The target is a DUF5776 domain-containing protein from Levilactobacillus brevis.

Target sequence: MYRDVQFTKQNRRHWYQRQPQTKRPQFVVTGYARTKAGTLRYQIHDVNHHSATDGQRGYITANSKFVMPTYYQTAPKRIKVISPHGVNAYRQINLTQKKRHYRVGTTITVKAIKSYHLTTRLVLSNGTYVTANKILVAKK

Starting nanobody, numbered sequentially along the chain: EVQLVESGGGLVQAGGSLRLFCAASGFDFDFLDSAWLRQAPGKRREWVALIDLYGNTYYADSVKDRFTISRDNAKNTVSLQMNSLKPEDTAIYFCARRDVDFRLLWGQGTQVTVSS

Modelled complex:
């Protein structure tokens, strides 16, 4: 285990108390590793801006019961917009060329998911892209 | 390259006011949170104010009650109202905004000079 993993482990106990999905600690997956025991670990960048661990890097368990990737990794069939200012659908995978705005509370049908750099994108039936960020959208 | 553009800086007498603006040049995308930071000569860049996704605001102790961060979602801009300016507020002021991919975008900075 590395130095960053040790720090993440200390904060992991604090973060891993049982929480609803919307309150679980979140991270950006930057890679994957297996321990010598075979346990899958996410290599992470902590993105909680109001915590002591904001911006830190390390390794964390892949157990979604306590912690979850910031972006959906498999396509949900439907999402609900939970962002207080809504989300946009874009023509480009890099989330440029806004085509439509969806207000908070809107349910959207998802056709597919695609990887984009260190993130994922939800693909709608009309071919537009929406953020897969779990802070902004929730699996329904 | 995507950049934020700050404006509204300049020279002002102590006790005066300035309003800084931050716009995203050539972009129409969402931001999660936004902040103002500043760097005085010979000092490290320091955090000044932040507005989060939900509209909550946070301030460094040195500017609390004198500075107000605000966001205009329709114009996709962030502003900093700076009142009761002191010579110690003299710095280059930077806008920083985090997009939905958690990428941190920075502006080039705008100079604020407060004369005694």
């Amino acid at each position: 285990m590395y130095r960053d993993v040790q720090f993440t482990k200390q904060n992991r106990r604090h973060w891993y108390q049982r929480q609803p999905q919307t309150k679980r600690p979140q991270f950006v997956v930057t890679g994957y590793a297996r321990t010598k025991a075979g346990t899958l670990r996410y290599q992470i960048h902590d993105v909680n801006h109001h915590s002591a661990t904001d911006g830190q890097r390390g390794y964390i368990t892949a157990n979604s019961k306590f912690v979850m990737p910031t972006y959906y990794q498999t396509a949900p069939k439907r999402i609900k917009v939970i962002s207080p200012h809504g989300v946009n659908a874009y023509r480009q995978i890099n989330l440029t060329q806004k085509k439509r705005h969806y207000r908070v509370g809107t349910t959207i049908t998802v056709k597919a998911i695609k990887s984009y750099h260190l993130t994922t994108r939800l693909v709608l039936s009309n071919g537009t892209y929406v953020t897969a960020n779990k802070i902004l959208v929730a699996k329904k | 390259e995507v950049q934020l553009v700050e404006s509204g800086g300049g020279l002002v007498q102590a006790g005066g006011s300035l309003r800084l603006f931050c716009a995203a040049s050539g972009f129409d995308f969402d931001f999660l949170d936004s902040a103002w930071l500043r760097q005085a000569p010979g000092k490290r860049r320091e955090w000044v104010a932040l507005i989060d996704l939900y509209g909550n605001t946070y301030y460094a102790d040195s500017v609390k009650d004198r500075f107000t961060i605000s966001r205009d979602n329709a114009k996709n801009t962030v502003s900093l109202q700076m009142n009761s300016l002191k010579p110690e507020d003299t710095a280059i002021y930077f806008c920083a905004r985090r997009d939905v991919d958690f990428r941190l975008l920075w502006g080039q900075g705008t100079q604020v000079t407060v004369s005694s």

All structures and outcomes here are computed rather than measured, with each change judged by how a structure prediction model rates the interface.

## Step 1

What does Phe31→His + Leu53→Ile do to the starting nanobody? It is predicted to improve binding greatly, and the variant becomes the reference. In CDR2, Ile53 keeps leucine's contacts with target Pro84 and His85 and adds Ser83 and Ile135, so its branched shape may suit this loop better. CDR1 position 31 trades a faint touch on target His85 for one on Leu136. The nanobody also shifts, and its Asp30 gains a hydrogen bond to the backbone of target Asn88. Neither change can be credited alone.

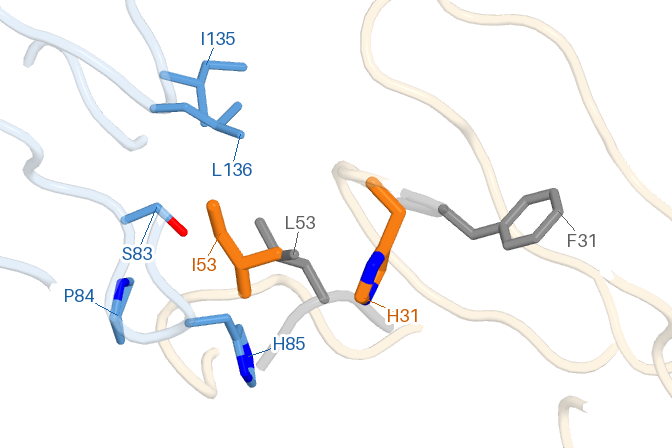
Leu53→Ile + Phe31→His near target Ser83, Pro84, His85, Ile135 and Leu136, with old side chains gray, new ones orange and target residues blue. Dashes in these pictures mark polar contacts in a single prediction; only those that persist from model to model count as bonds in the text.

## Step 2

How does Arg98→His + Asp101→Glu fare in CDR3? The variant is a far poorer predicted binder, which the model cannot place reliably. In the reference, Arg98 hydrogen-bonds to the backbone of target Val47 and lies against His49, while Asp101 forms a salt bridge with target Arg121. Histidine lacks arginine's reach and glutamate carries its charge farther out, so either could be responsible.

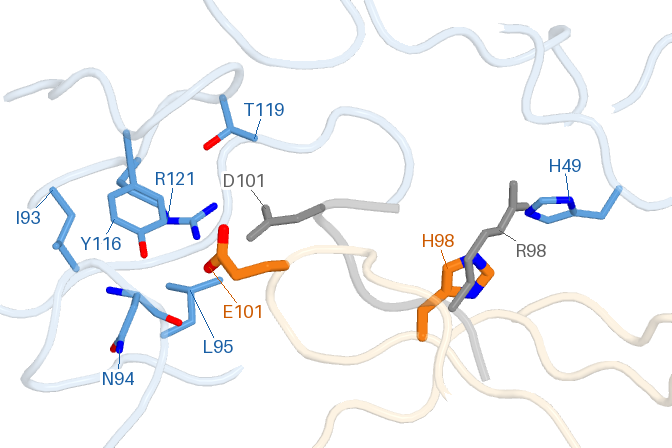
Asp101→Glu + Arg98→His overlaid on the reference pose, near target His49, Thr119 and Arg121.

## Step 3

What about Asn56→Lys + Arg98→Tyr? By the model, this nanobody is much less likely to bind, and its position is uncertain. Asn56 in CDR2 only grazed target Lys23, though a lysine there could bring like charges together. Tyrosine may also be too rigid to reproduce Arg98's bond to target Val47.

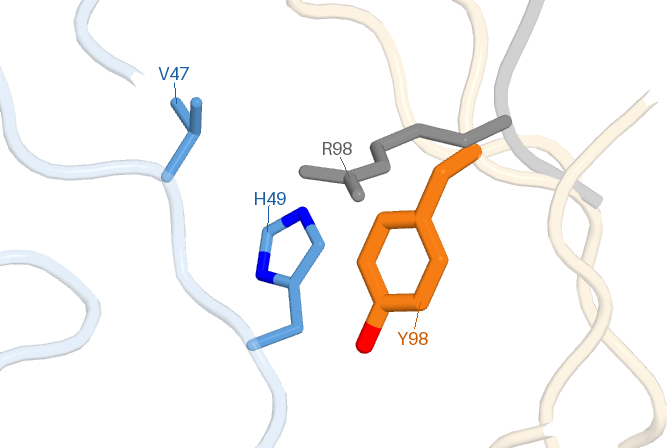
Arg98→Tyr overlaid on the reference pose, beside target Val47 and His49.

## Step 4

Does Tyr54→Gln + Arg98→Lys + Phe102→Ile help or hurt? It is predicted to impair binding severely, leaving no dependable pose. Tyr54 hydrogen-bonded to the backbone of target Ile82 and Ile135, and Phe102 nestled among target Gln26, Val28, Val47, Thr70 and Tyr71. Both rings go, and lysine keeps arginine's charge without its flat hydrogen-bonding tip. The three effects cannot be separated.

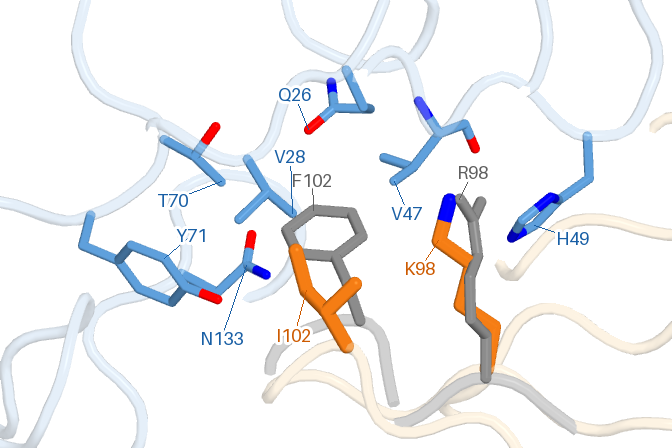
Phe102→Ile + Arg98→Lys overlaid on the reference pose, near target Val28, Val47, His49 and Thr70.

## Step 5

What happens with Asp101→Tyr alone? The nanobody is predicted to bind far more weakly, with no clear placement. Asp101 sat against target Thr119 and paired with Arg121, whereas tyrosine is bulky and uncharged. Together with the glutamate variant, this suggests a need for a short acidic side chain.

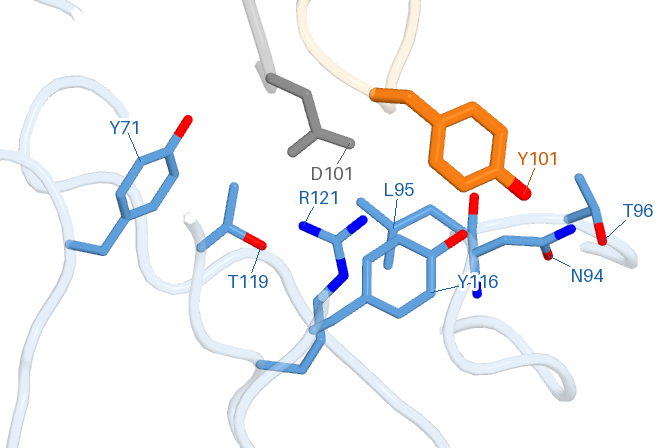
Asp101→Tyr overlaid on the reference pose, near target Tyr116, Thr119 and Arg121.

## Step 6

Where does Arg98→Ser + Val100→Ile + Phe102→Ile lead? It gives a much poorer predicted binder that the model cannot dock with confidence. Val100 rested against target Thr131 and Leu136, its backbone hydrogen-bonded to Tyr71 and Asn133. An extra carbon might disturb that fit, but the loss of Arg98's reach or Phe102's ring could equally explain the result.

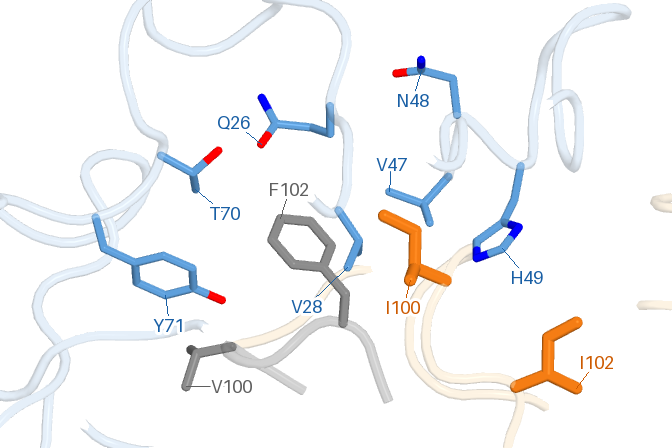
Val100→Ile + Phe102→Ile overlaid on the reference pose, near target Val28, Val47, Thr70 and Tyr71.

## Step 7

How do the larger side chains of Val100→Phe + Phe102→Trp do? Binding becomes far less likely, by the model, and no trustworthy pose emerges. Both positions already lay close against the target, so added bulk may push CDR3 away from its backbone bonds to target Tyr71 and Asn133.

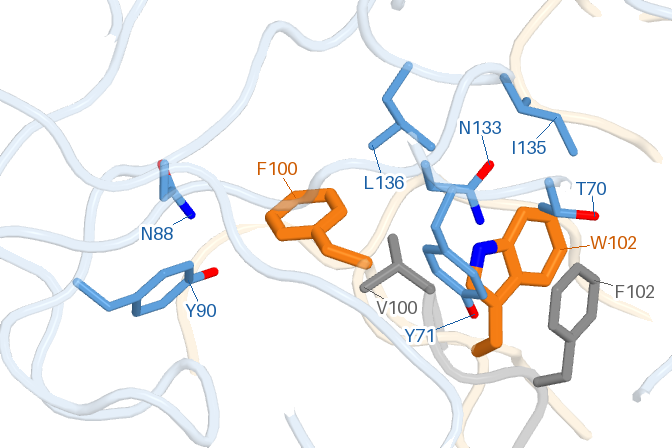
Phe102→Trp + Val100→Phe overlaid on the reference pose, near target Thr70, Tyr71, Asn133 and Leu136.

## Step 8

What follows from Asp30→Asn + Arg103→Phe? Predicted binding is much weaker and the pose is unresolved. Asp30 in CDR1 touched target Val87 and Leu136 and hydrogen-bonded to Asn88 and Tyr90, while Arg103 merely brushed target His117. Asparagine is a weaker hydrogen-bond acceptor, making position 30 the likelier, though unproven, cause.

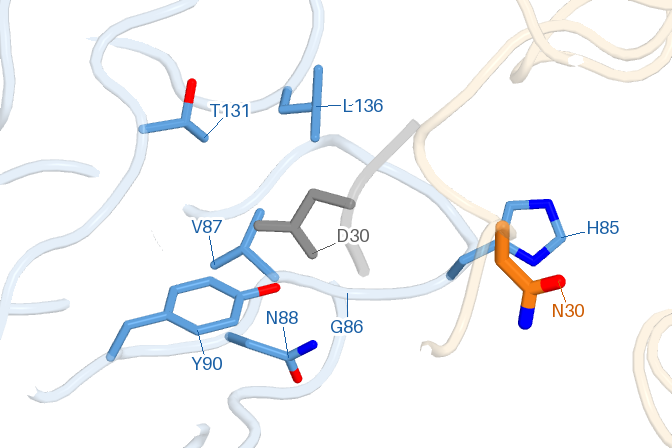
Asp30→Asn overlaid on the reference pose, near target Val87, Asn88, Tyr90 and Leu136.

## Step 9

How does CDR2 respond to Ile53→Phe + Tyr58→Ile? The pair is predicted to impair binding sharply, and the model finds no convincing arrangement. Ile53 fitted against target Ser83, Pro84, His85 and Ile135, where a ring may be too large. Tyr58, which leaned on target His50, is replaced at the same time, so the cause stays open.

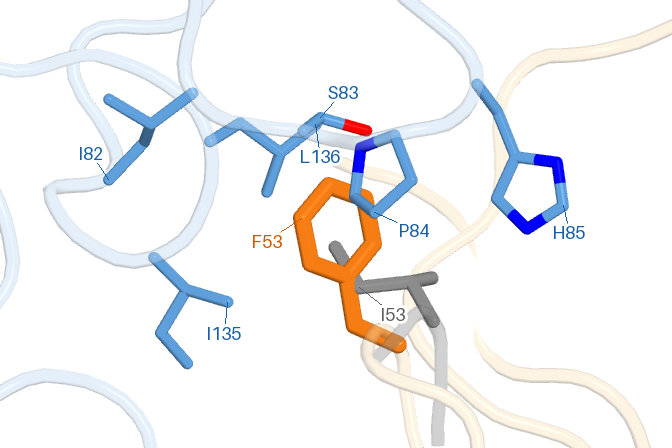
Ile53→Phe overlaid on the reference pose, near target Ser83, Pro84, His85 and Ile135.

## Step 10

What does Tyr58→Leu do by itself? It yields a better predicted binder, which becomes the reference. Leucine gives up tyrosine's contact with target His50 and makes no lasting one of its own, while Phe102 loses target Gln26. The contacts do not explain the gain, but the ring at position 58 appears dispensable.

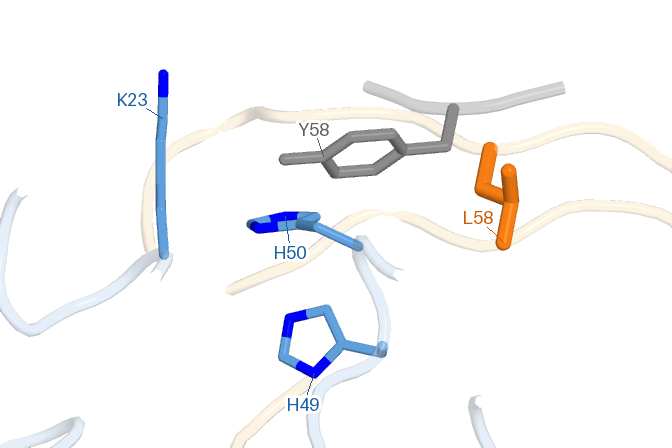
Tyr58→Leu with target Lys23, His49 and His50.

## Step 11

What is the effect of Phe29→Ala in CDR1? The variant is predicted to bind much more weakly. Phe29 only skimmed target Asn88, Tyr90 and Leu95, and alanine's contacts are similarly faint. The pose shifts, however, and Asp30 leaves target Val87, Asn88 and Tyr90 for Tyr71 and Arg121. In this sequence, the ring may help keep CDR1 in position.

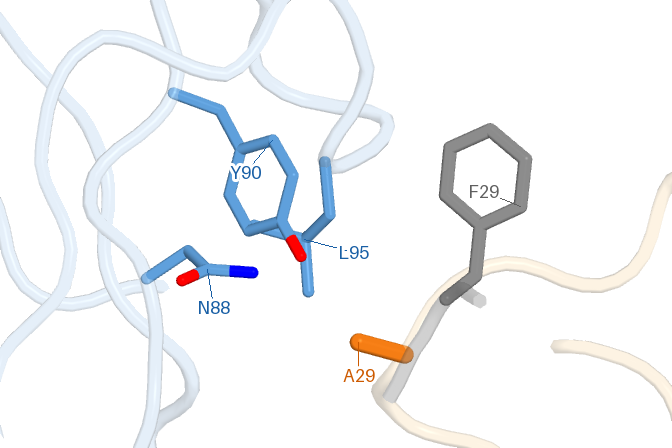
Phe29→Ala near target Asn88, Tyr90 and Leu95.

## Step 12

Does Asn56→Ile matter? It makes the nanobody less likely to bind, by the model. Neither side chain holds a contact with the target, yet the pose moves: Asp30 loses target Leu136, and the nanobody's Asn73 meets target His85. The effect is probably indirect, perhaps through the shape of CDR2.

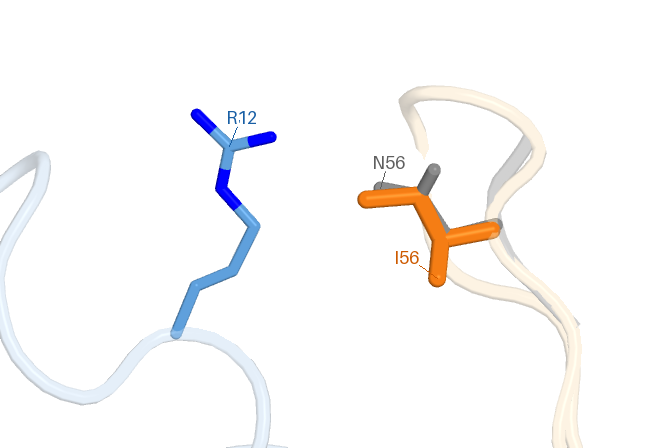
Asn56→Ile, with the old binder laid onto the new pose, near target Arg12.

## Step 13

What comes of Tyr54→Phe + Leu58→Lys + Phe102→Ile? The result is a far poorer predicted binder with no settled pose. Phenylalanine lacks the hydroxyl that can bond to the backbone of target Ile82 and Ile135. Isoleucine may cover target Val28, Val47 and Thr70 less well than Phe102. Leu58 had no stable contact to lose, though the new charge could also matter.

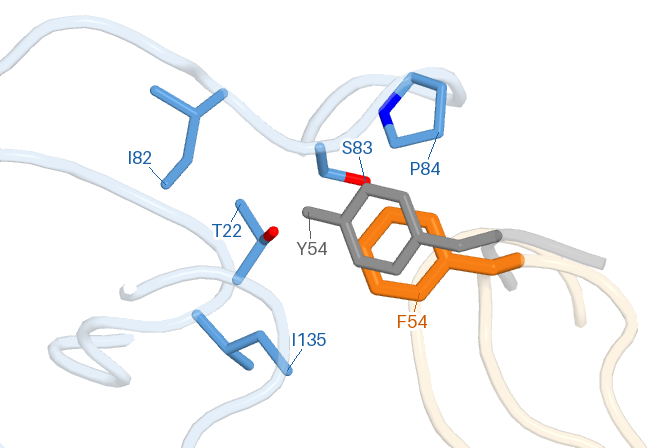
Tyr54→Phe near target Thr22, Ile82, Pro84 and Ile135.

## Step 14

And Asp33→Ile + Tyr54→Phe + Phe102→Gly? This set is predicted to impair binding heavily, leaving the placement in doubt. Asp33 made only glancing contact with target His49. Losing Tyr54's hydroxyl and Phe102's entire side chain seems more consequential, although neither loss is isolated.

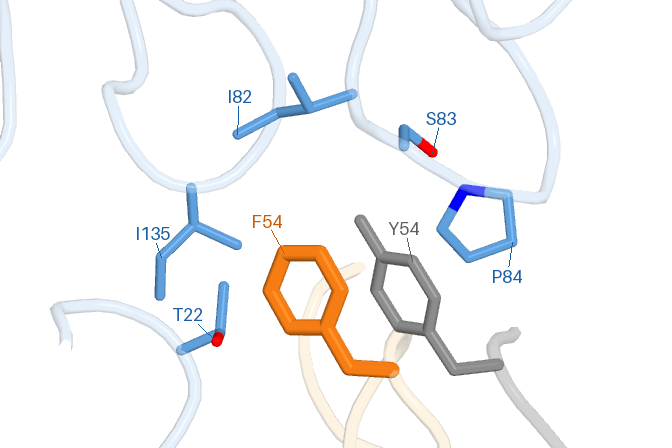
Tyr54→Phe beside target Ile82, Ser83, Pro84 and Ile135.

## Step 15

How does the nanobody take Asp30→Gly + Asp33→Ser + Leu50→Tyr? Its predicted binding is far weaker. None of the new residues stays in touch with the target, so Asp30's bonds to target Asn88 and Tyr90 vanish, as does Leu50's contact with target His49. The pose shifts, and Tyr54 loses its bonds to the target backbone. Removing the Asp30 anchor is a plausible contributor.

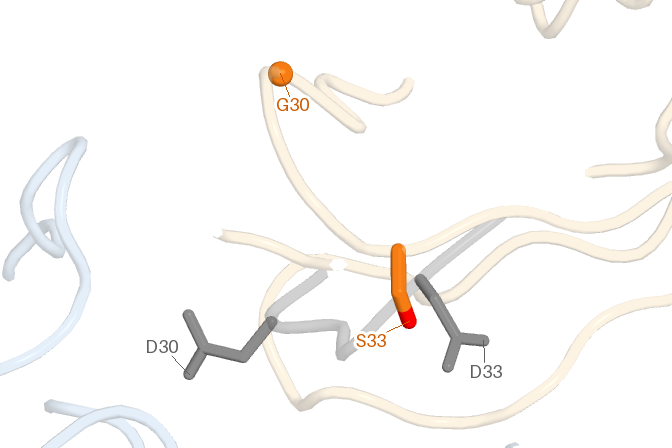
Asp30→Gly + Asp33→Ser, with the old binder laid onto the new pose and no target residue close enough to draw.

## Step 16

What does Leu32→Phe + Arg98→Ile bring? The model rates binding as much less likely and cannot fix a pose. Leu32 lay against target Ile135, where a ring might crowd the interface. Arg98 only grazes target His49 in this reference, so its replacement may matter more through charge or loop shape.

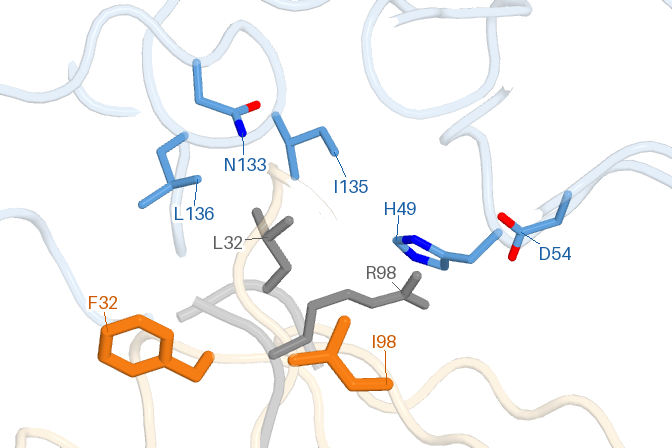
Leu32→Phe + Arg98→Ile overlaid on the reference pose, near target His49 and Ile135.

## Step 17

How does CDR1 handle Phe27→Asn + Phe29→Ala + Asp33→Ser? The variant is predicted to bind more tightly and becomes the reference. Asn27 and Ser33 make no persistent target contact, and Ala29 just brushes target Asn88 and Tyr90. Elsewhere, framework Arg71 gains a hydrogen bond to target His85, while Ile53 loses Pro84. Phe29→Ala was unfavorable alone, but here Asp30 stays in place, suggesting that its effect depends on the neighboring residues.

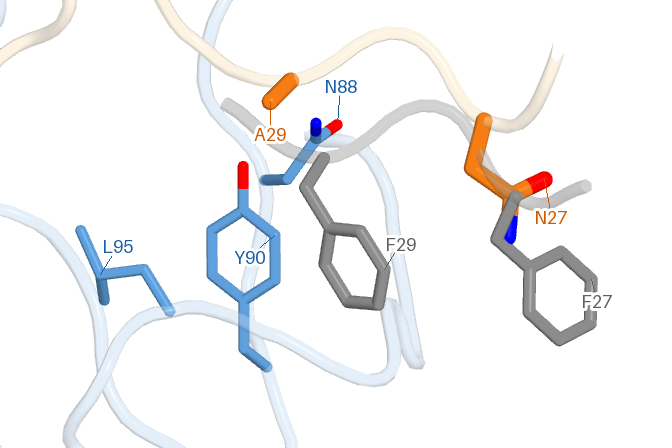
Phe29→Ala + Phe27→Asn near target Asn88, Tyr90 and Leu95.

## The resulting design

The best design carries the changes from steps 1, 10 and 17. It is a far better predicted binder than the start, with a confidently modelled interface.

Final sequence: EVQLVESGGGLVQAGGSLRLFCAASGNDADHLSSAWLRQAPGKRREWVALIDIYGNTLYADSVKDRFTISRDNAKNTVSLQMNSLKPEDTAIYFCARRDVDFRLLWGQGTQVTVSS

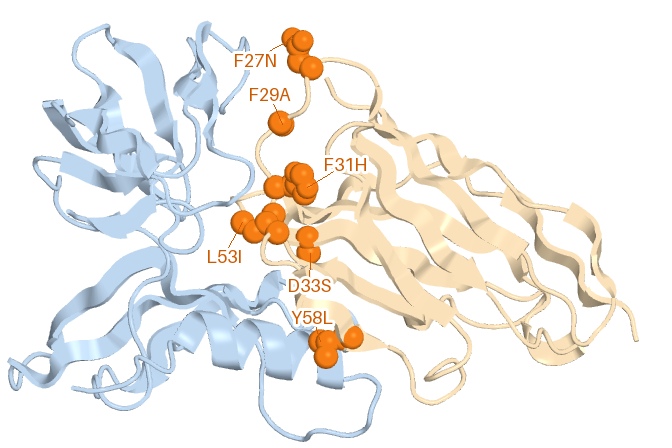
The final complex, with the target pale blue, the binder pale orange and side chains that differ from the start as orange spheres.

In CDR3, the predictions favor a short acid at position 101 facing target Arg121, a compact Val100 whose backbone bonds to target Tyr71 and Asn133, Phe102 against target Val28, Val47 and Thr70, and Arg98 reaching target His49. In CDR1, they favor Asp30 bonded to target Asn88 and Tyr90, with Leu32 against target Ile135. In CDR2, they favor a branched aliphatic residue at position 53 beside target Ser83 and His85, and Tyr54 bonded to the backbone of target Ile82 and Ile135. Of these preferences, only Asp101 was tested by a single change.

The predictions argue against extra bulk at positions 32, 53, 100 and 102, against removing the charges at 30, 98 and 101 or the hydroxyl at 54, and against isoleucine at 56. Positions 27, 29, 31, 33 and 58, at the margins of the interface, leave more room for change, although Ala29 was favorable only alongside Asn27 and Ser33.